The target is the transcription regulator PadR N-terminal domain-containing protein.

Target sequence: MALRRGMLEPVVLATVEHHQRYAGEIAERLRAAGFPVQDGTLHPLLNRLRREGLVVHEWHESPTGPPRKYLTLSEDGRVQLEQFRAYFHTLASMLDSIGR

Starting minibinder: SERERERERERRAFKESLLDRLYDLIDYAEQDDIDKDSIIDKLTEFAGMFKPGSEVSKDMKKIIKKIIKKIKEAKNLEESIQILKSFIKELEKN

Predicted structure:
């Protein structure tokens, strides 16, 4: 539980690293990767990440469907995600070595 | 049928869009100096983003108008936020 909660932000940031996605697409990517998140958790998190400047959003109209709020990773979000990646890499290396 | 499956995908897409907007409005409403009239304005603007000619789009506009009506009847911003939360609950159950 605690580890999953600590991973939620970096996993969500990663879903929009290379793709512009709306919340439903993010939720589906997370579910497919074995990391499902409830709407009541995901939406407030996305709004917090926007307030913190880690993602940006834009509402797009569609000629054939509903308006969608697309999210992309900001430059600060890219830095934060790379810091998460470096930290997790360090932890994996430490686990391999500290038990020897 | 294929037409029924297409309408169900459309309903789900519009429901997801409205749900996303309602969460945005709750987040917006938690800022300083926000009143319920600004929430009404944003809901009106959102309804205008729906293209005409779809029965599902028309149904969603009716839901948005119902939300606006309830917020106009609300006493204050706090009651307006509770109205938004109640609609979120209804949408998430379906």
């Amino acid at each position: 539980m605690a580890l999953r909660r600590g991973m939620l932000e970096p996993v969500v940031l990663a879903t929009v690293e290379h793709h512009q996605r709306y919340a439903g697409e993010i939720a589906e990517r997370l579910r497919a990767a074995g990391f499902p998140v409830q709407d009541g958790t995901l939406h407030p998190l996305l709004n917090r990440l926007r307030r913190e400047g880690l993602v940006v959003h834009e509402w797009h109209e569609s000629p054939t469907g509903p308006p969608r709020k697309y999210l992309t990773l900001s430059e600060d979000g890219r830095v934060q995600l790379e810091q998460f990646r470096a930290y997790f890499h360090t932890l994996a290396s430490m686990l391999d070595s500290i038990g020897r | 049928s294929e037409r029924e499956r297409e309408r169900e995908r459309e309903r789900r897409a519009f429901k997801e869009s409205l749900l996303d907007r309602l969460y945005d409005l709750i987040d917006y409403a938690e800022q300083d100096d926000i009143d319920k009239d600004s929430i009404i304005d944003k809901l009106t603007e959102f309804a205008g983003m729906f293209k005409p000619g779809s029965e599902v789009s028309k149904d969603m506009k009716k839901i948005i108008k119902k939300i606006i009506k309830k917020i106009k009847e609300a006493k204050n911003l706090e009651e307006s936020i509770q109205i938004l939360k109640s609609f979120i609950k209804e949408l998430e159950k379906n």

Every structure and outcome here comes from computer prediction, and none has been measured in the lab.

Problem: The binder's Tyr23, in helix 1, packs against the target's His43 and Pro44, while its Glu92, in helix 4, sits near the target's similarly charged Asp39. Do Y23F and E92N together strengthen, weaken or preserve predicted binding?

Solution: They weaken it, by this estimate, so the starting design remains the reference. Asn92 removes the charge pairing, but Phe23 keeps only His43, and the binder's Asp20 loses its salt bridge to the target's Lys69. The losses may outweigh the relief, though neither change is tested alone.

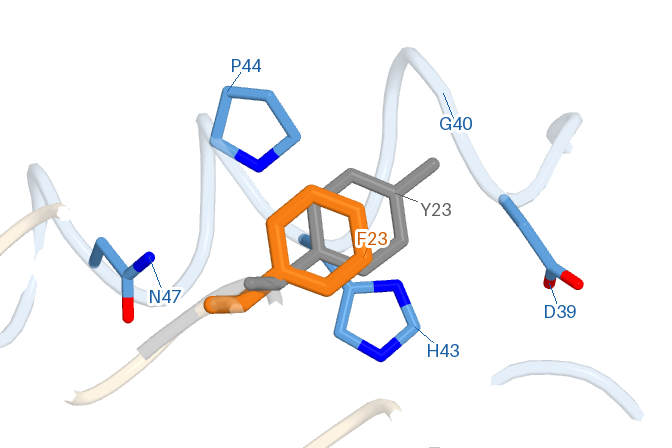
Y23F, with the old side chain in gray, the new one in orange and target residues, including His43 and Pro44, in blue. These views use one predicted model apiece and draw its polar contacts as dashes; the text follows the consensus of the predictions, so the two can differ.

Problem: The binder's Phe14, in helix 1, rests on the target's Gly65 and Pro66, and its Met49, in helix 2, on Glu61 and Pro67. Is the binder predicted to bind better with F14W and M49I?

Solution: No, worse. Trp14 extends to Pro67, but Ile49 lets go of Glu61. The binder's Asp20 also loses the target's His43 and Lys69 salt bridge, and its Phe46 leaves Trp59. The pair may shift the binder's seating.

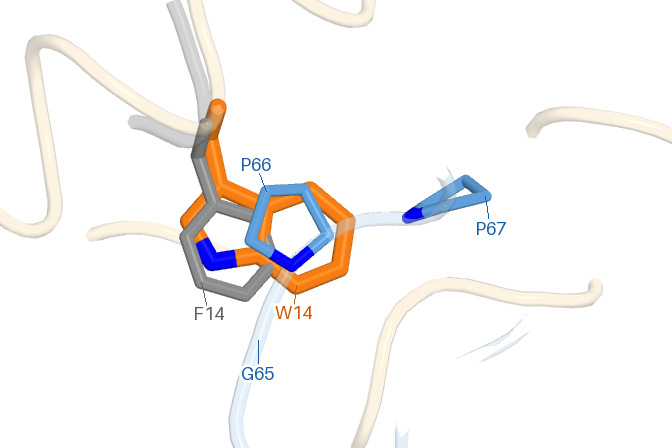
F14W beside the target's Gly65, Pro66 and Pro67.

Problem: F14Y adds a hydroxyl to the binder ring that lies on the target's Gly65 and Pro66. Is this variant a better predicted binder than the reference?

Solution: Yes, and it becomes the new reference. Tyr14 touches the same loop residues, so the contacts do not explain the gain. Possibly the ring preserves the packing on proline while the hydroxyl suits a partly exposed site.

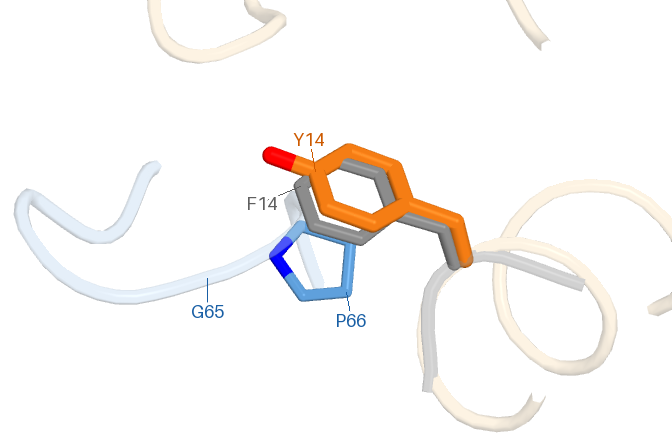
F14Y beside the target's Gly65 and Pro66.

Problem: The binder's Arg21, in helix 1, packs against Trp59 on a target strand. Does R21H deserve priority when choosing binders to make?

Solution: No, predicted binding falls. His21 still touches Trp59, and the binder's Lys51 gains contact with the target's Pro63, so no lost contact accounts for it. A short, stiff ring may cover the tryptophan less well than a long, flexible chain.

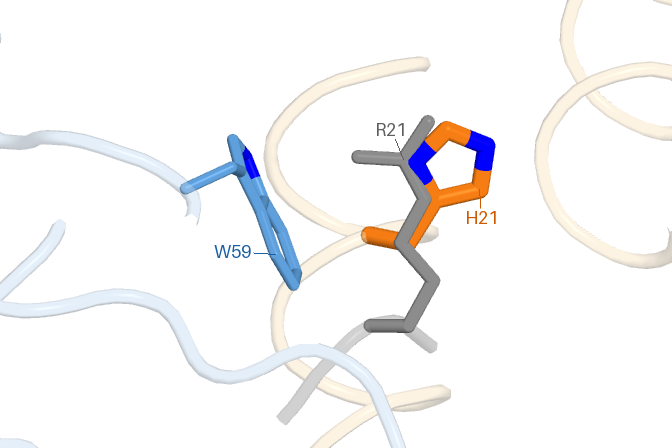
R21H next to the target's Trp59.

Problem: In helix 2, the binder's Phe46 packs against the target's Trp59 and Pro67. What is the best estimate for F46Y: stronger, weaker or unchanged binding?

Solution: Much weaker, by this estimate. Tyr46 makes no lasting contact with the target. The binder's Asp20 loses His43 and its salt bridge to Lys69, and its Met49 loses Glu61. This nonpolar spot probably has no room or partner for a hydroxyl.

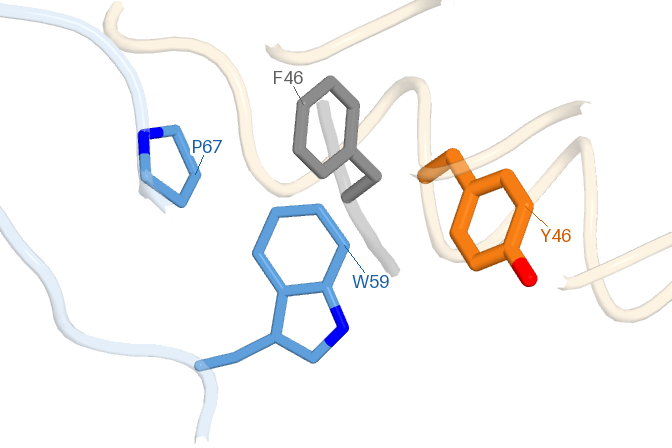
F46Y near the target's Trp59 and Pro67.

Problem: The binder's Tyr14 covers the target's Gly65 and Pro66. Does Y14M improve modelled binding?

Solution: No, it makes it worse. Met14 holds on to Pro66 but loses Gly65. A flat ring about the size of tyrosine seems to fit this stretch of loop better than a narrow chain.

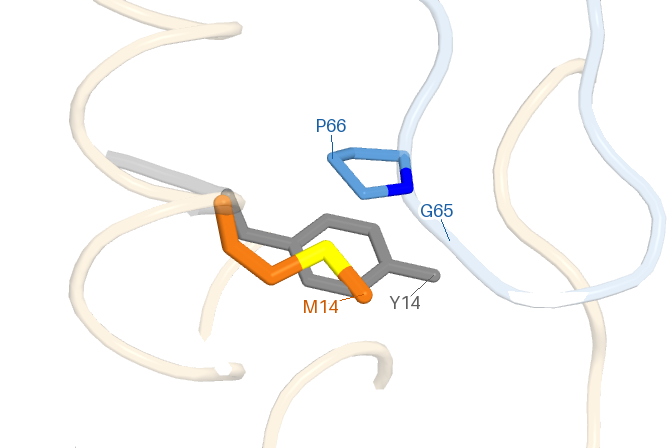
Y14M beside the target's Gly65 and Pro66.

Problem: The binder's Asp20, in helix 1, hydrogen-bonds to the target's His43, forms a salt bridge with Lys69, and packs against both of them and Trp59. Is the D20R version expected to outperform the reference?

Solution: No, it is a far poorer predicted binder. The complex cannot be modelled with confidence, so new contacts cannot be read from it. A long, positive side chain would plausibly crowd the site and repel Lys69.

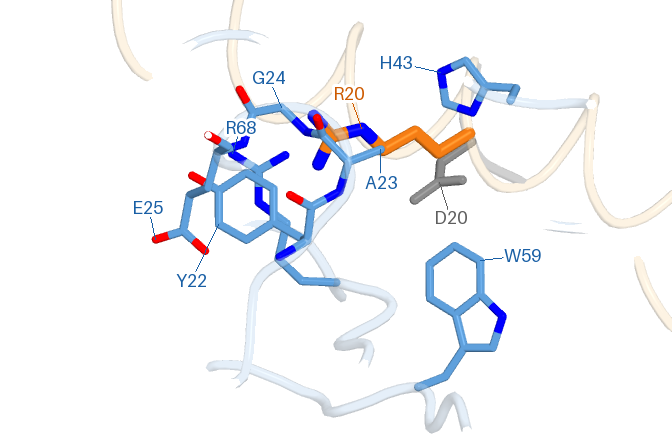
D20R, with the variant laid onto the reference's pose, among target residues including His43, Trp59 and Arg68.

Problem: The binder's Ser54 sits in a loop and has no stable contact with the target. Should S54G move up the list of binders to make?

Solution: There is no particular reason, as predicted binding is about the same, and the reference stays. Gly54 also stays clear of the target. The binder's Met49 picks up the target's Trp59, without a clear benefit.

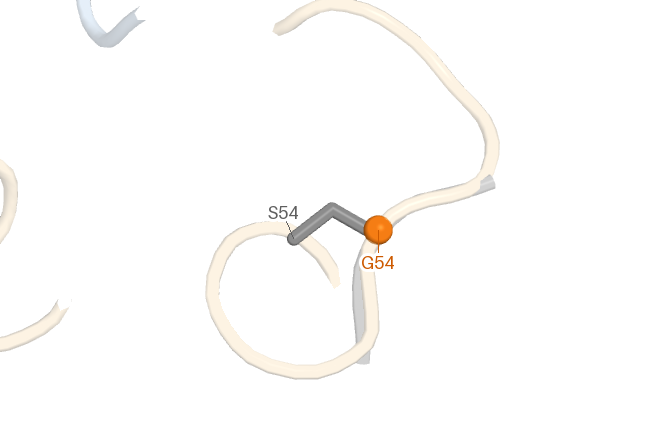
S54G, with no target residue close enough to be drawn.

Problem: In the reference, the binder's loop residue Lys51 only grazes the target's Pro63 and Thr64. Does K51M strengthen, weaken or preserve predicted binding?

Solution: It preserves it, by this estimate, and is not carried forward. Met51 packs against Pro63, but trading a charge for a little nonpolar contact seems to matter little at this edge of the interface.

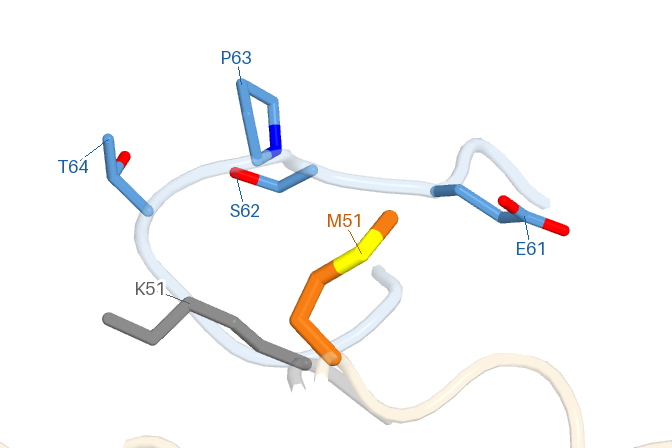
K51M along the target's Glu61, Ser62, Pro63 and Thr64.

Problem: The binder's Leu19, in helix 1, brushes the target's Asp39, and its loop residue Phe50 packs on Pro67. Is predicted binding better with L19I and F50V?

Solution: Yes, better, and both join the reference. Ile19 lightly touches Asp39 and His43, Val50 keeps Pro67, and the binder's Met49 gains the target's Trp59. A smaller residue at 50 may let its neighbor settle closer, but that Trp59 contact also appears with S54G to no clear effect, and neither change can take the credit alone.

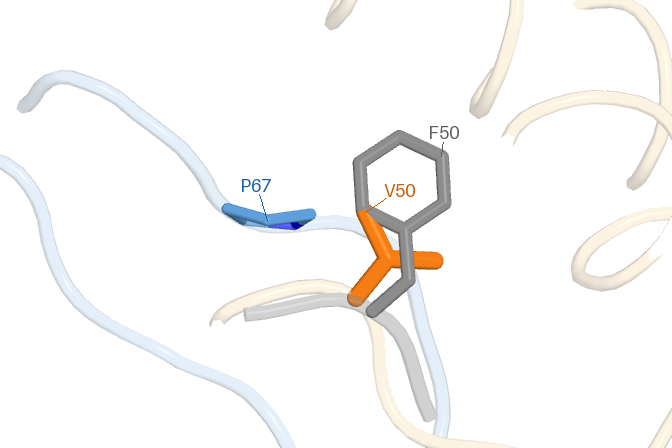
F50V against the target's Pro67.

Problem: The binder's Glu16, in helix 1, forms a salt bridge with the target's Arg68. Does the prediction make E16D a better binder than the reference?

Solution: No, a much poorer one. Asp16 loses the bridge and lies close to the target's negative Asp39. The charge is unchanged, so reach is the likely issue: one carbon less leaves it near a repelling residue and short of its partner.

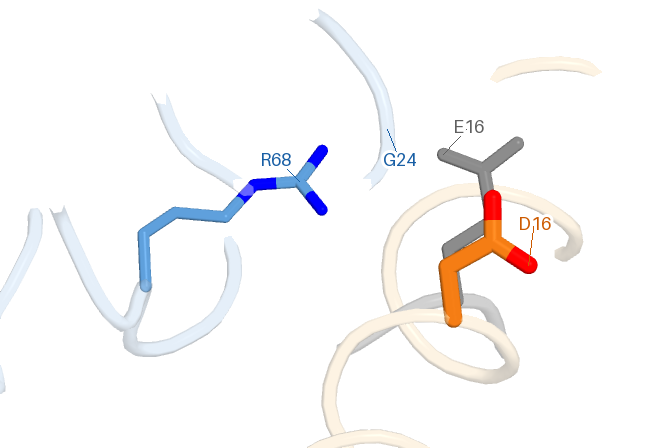
E16D with the target's Gly24 and Arg68.

Problem: The binder's Gln31, at the end of helix 1, makes no consistent contact with the target. Is Q31H worth prioritizing?

Solution: Yes, predicted binding rises, and this variant becomes the reference. His31 packs against the target's Arg51, and the binder's Tyr23 gains a hydrogen bond to Asn47 involving the backbone. The ring probably gives the arginine a flat surface to lie on, extending the interface.

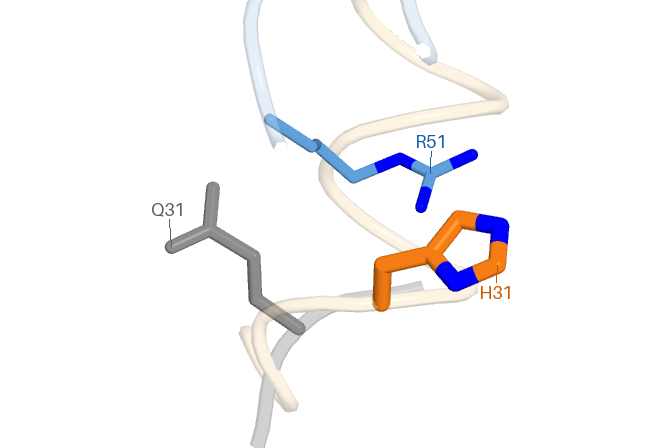
Q31H next to the target's Arg51.

Problem: The binder's Asp27, in helix 1, packs against the target's Asn47 and Arg51 and forms salt bridges with Arg50 and Arg51. Its loop residue Asp32 just reaches Arg50. Are D27E and D32P expected to strengthen, weaken or preserve binding?

Solution: They weaken it sharply, by this estimate. Glu27 keeps the bridges but stops packing on Arg51, and Pro32 is out of contact. The binder's Asp20 loses the target's Lys69, and its Tyr23 loses Pro44. Either the longer acid or the rigid proline could be displacing helix 1.

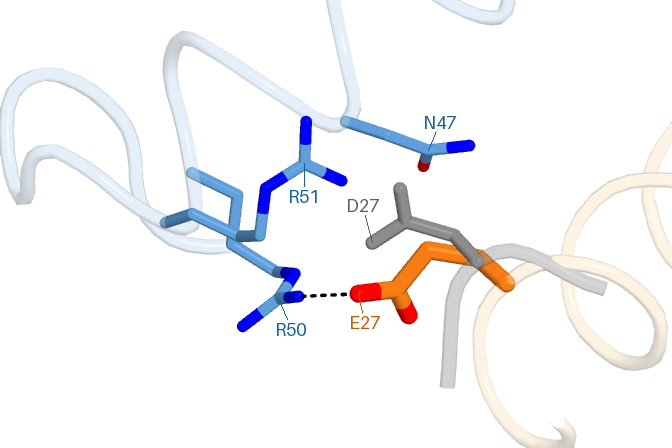
D27E facing the target's Asn47, Arg50 and Arg51.

Problem: The binder's Asp20 bonds to the target's His43 and Lys69, and its Phe46 packs on Trp59 and Pro67. Does the modelled binder do better with D20T and F46K?

Solution: No, worse. Thr20 still packs against His43, Trp59 and Lys69, but without the hydrogen bond or salt bridge, and Lys46 finds no stable partner. The binder's Asp24 and Met49 also lose interactions with Trp59. Both changes remove chemistry that appears useful, so the cost cannot be divided between them.

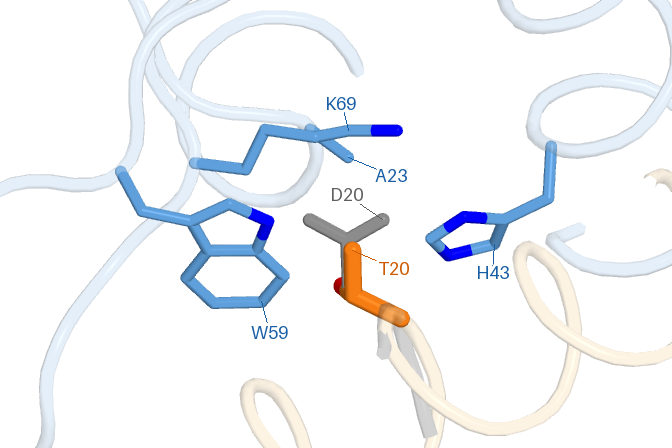
D20T among the target's Ala23, His43, Trp59 and Lys69.

Problem: The binder's Arg21 lies against the target's Trp59. Is the R21M version a better predicted binder than the reference?

Solution: No, they are on par, and Arg21 stays. Met21 packs on Trp59 too. Together with the weaker histidine variant, this suggests that a long, flexible chain matters more here than a positive charge.

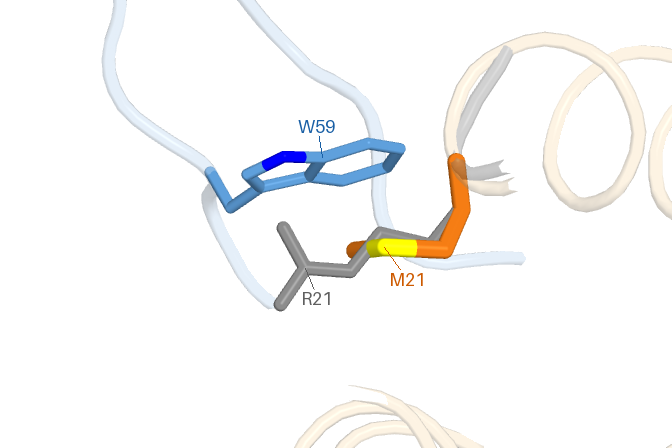
R21M next to the target's Trp59.

Problem: The binder's Asp24, in helix 1, hydrogen-bonds to the target's Trp59 and forms a salt bridge with Lys69. Its Met49 now packs on Trp59, His60, Glu61 and Pro67. Should a variant with D24A and M49R get priority?

Solution: No, predicted binding falls. Arg49 gains a salt bridge to Glu61 but loses His60, while Ala24 only skims Asn47 and Lys69. The binder's Glu16 also loses the target's Arg68, and its Asp20 packs less fully. The new bridge and a few gains elsewhere apparently do not make up for the weakened polar network.

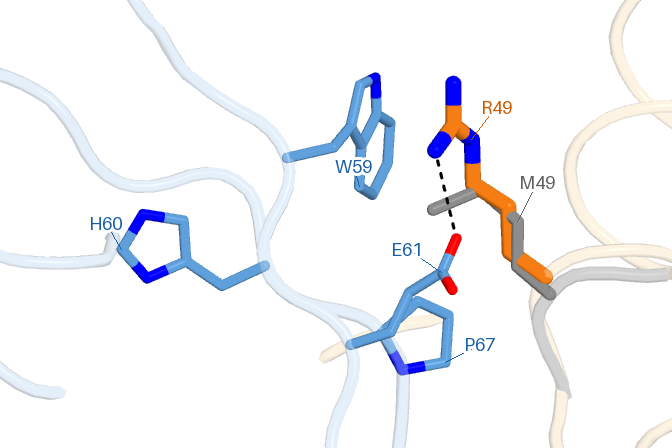
M49R beside the target's Trp59, His60, Glu61 and Pro67.

Problem: F46W enlarges the binder ring that packs against the target's Trp59 and Pro67. By best estimate, does binding strengthen, weaken or hold?

Solution: It is predicted to weaken greatly. Trp46 keeps no reliable target contact, the binder's Asp20 stops packing on Trp59 and Lys69, and its Tyr23 loses the bond to Asn47. Tyrosine and lysine also drop out of contact here, which points to a snug, nonpolar space suited to phenylalanine.

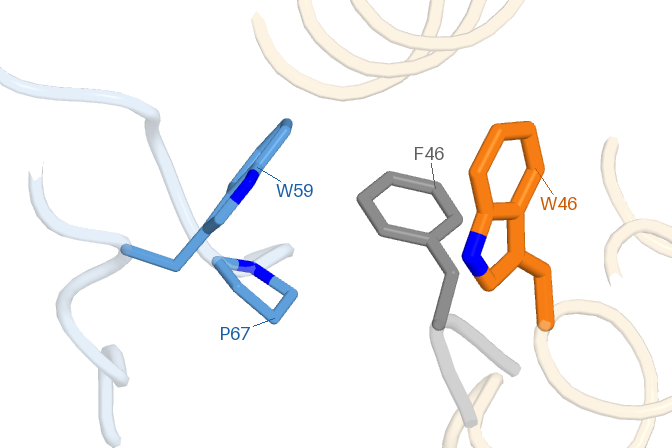
F46W near the target's Trp59 and Pro67.

Problem: The binder's Asp20 sits among the target's His43, Trp59 and Lys69. Is the binder computed to bind better with D20Y?

Solution: No, worse. Tyr20 packs against the target's Ala23, Gly24, His43 and Trp59, but gives up the hydrogen bond and salt bridge, and the binder's Glu16 loses Arg68. As the arginine and threonine variants also suggest, this site seems to need a small acid, and extra packing is no substitute.

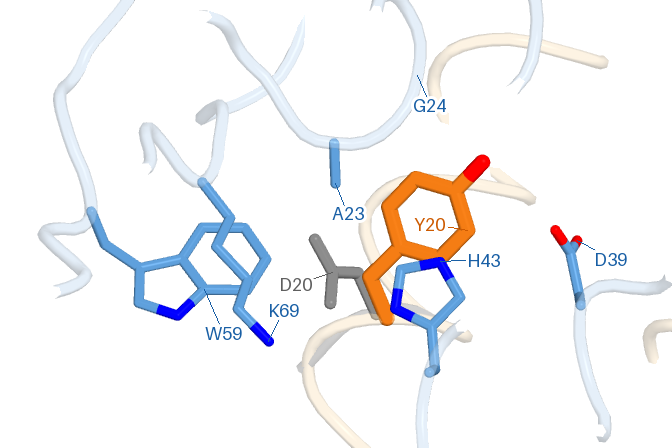
D20Y among target residues including Ala23, Gly24, His43, Trp59 and Lys69.

Problem: The binder's Ile19 makes only glancing contact with the target's His43. Is the I19F version expected to beat the reference?

Solution: No, it is a far poorer predicted binder. Phe19 presses against the target's Asp39. The binder's Ala13 slides from Pro66 to Thr64, and its Asp20 loses His43 and the Lys69 salt bridge. Despite new contacts from the binder's His31 and Phe46, the bulky ring probably pushes helix 1 out of place.

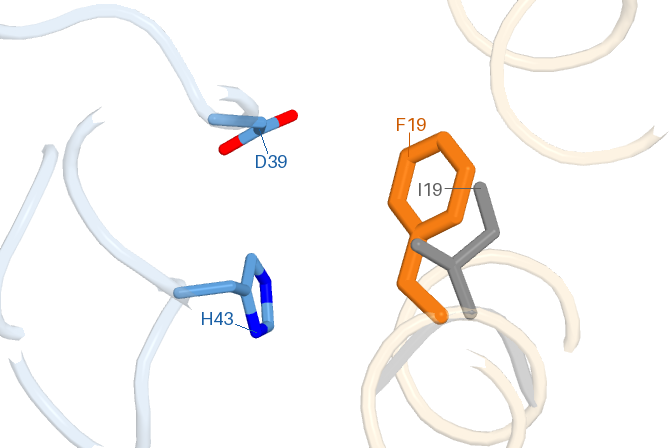
I19F beside the target's Asp39 and His43.

The best design overall carries F14Y, L19I, Q31H and F50V. It is predicted to bind far better than the starting design, with a confidently modelled interface.

Final sequence: SERERERERERRAYKESLIDRLYDLIDYAEHDDIDKDSIIDKLTEFAGMVKPGSEVSKDMKKIIKKIIKKIKEAKNLEESIQILKSFIKELEKN

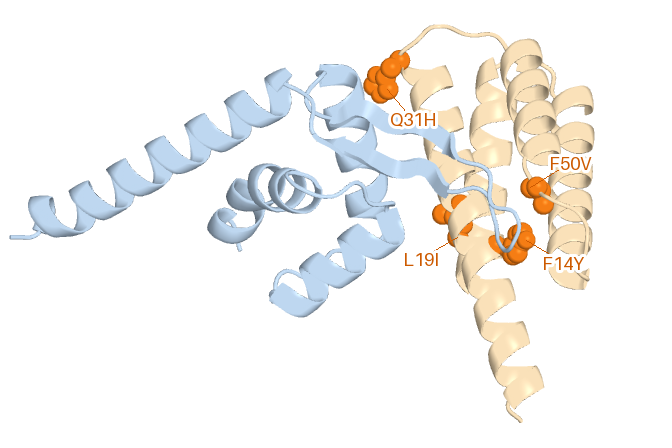
The final complex, with the target in pale blue, the binder in pale orange and the side chains that differ from the start as orange spheres.

For this target, the predictions favor a binder helix that offers acids of well-matched length to the target's basic residues. The binder's Glu16 reaches Arg68, its Asp20 and Asp24 pair with Lys69 while bonding to His43 and Trp59 respectively, and its Asp27 meets Arg50 and Arg51. The evidence is clearest for Glu16 and Asp20, since the other two are only changed in pairs.

Around those acids, the predictions favor carefully sized packing. On the binder, that means tyrosine at 14 over the target's Gly65 and Pro66, a long, flexible chain at 21 on Trp59, histidine at 31 against Arg51, and phenylalanine at 46 on Trp59 and Pro67. The binder's Tyr23 and Met49 add packing, and its Ile19 and Val50 are favored as a pair. Binder positions 51 and 54 tolerate the changes tried.

The predictions argue against shortening Glu16, replacing Asp20, putting a large ring at 19, or adding bulk or polarity at 46. They also give little reason to chase a new contact when it disturbs the binder's hold on the target's His43, Trp59, Arg68 and Lys69.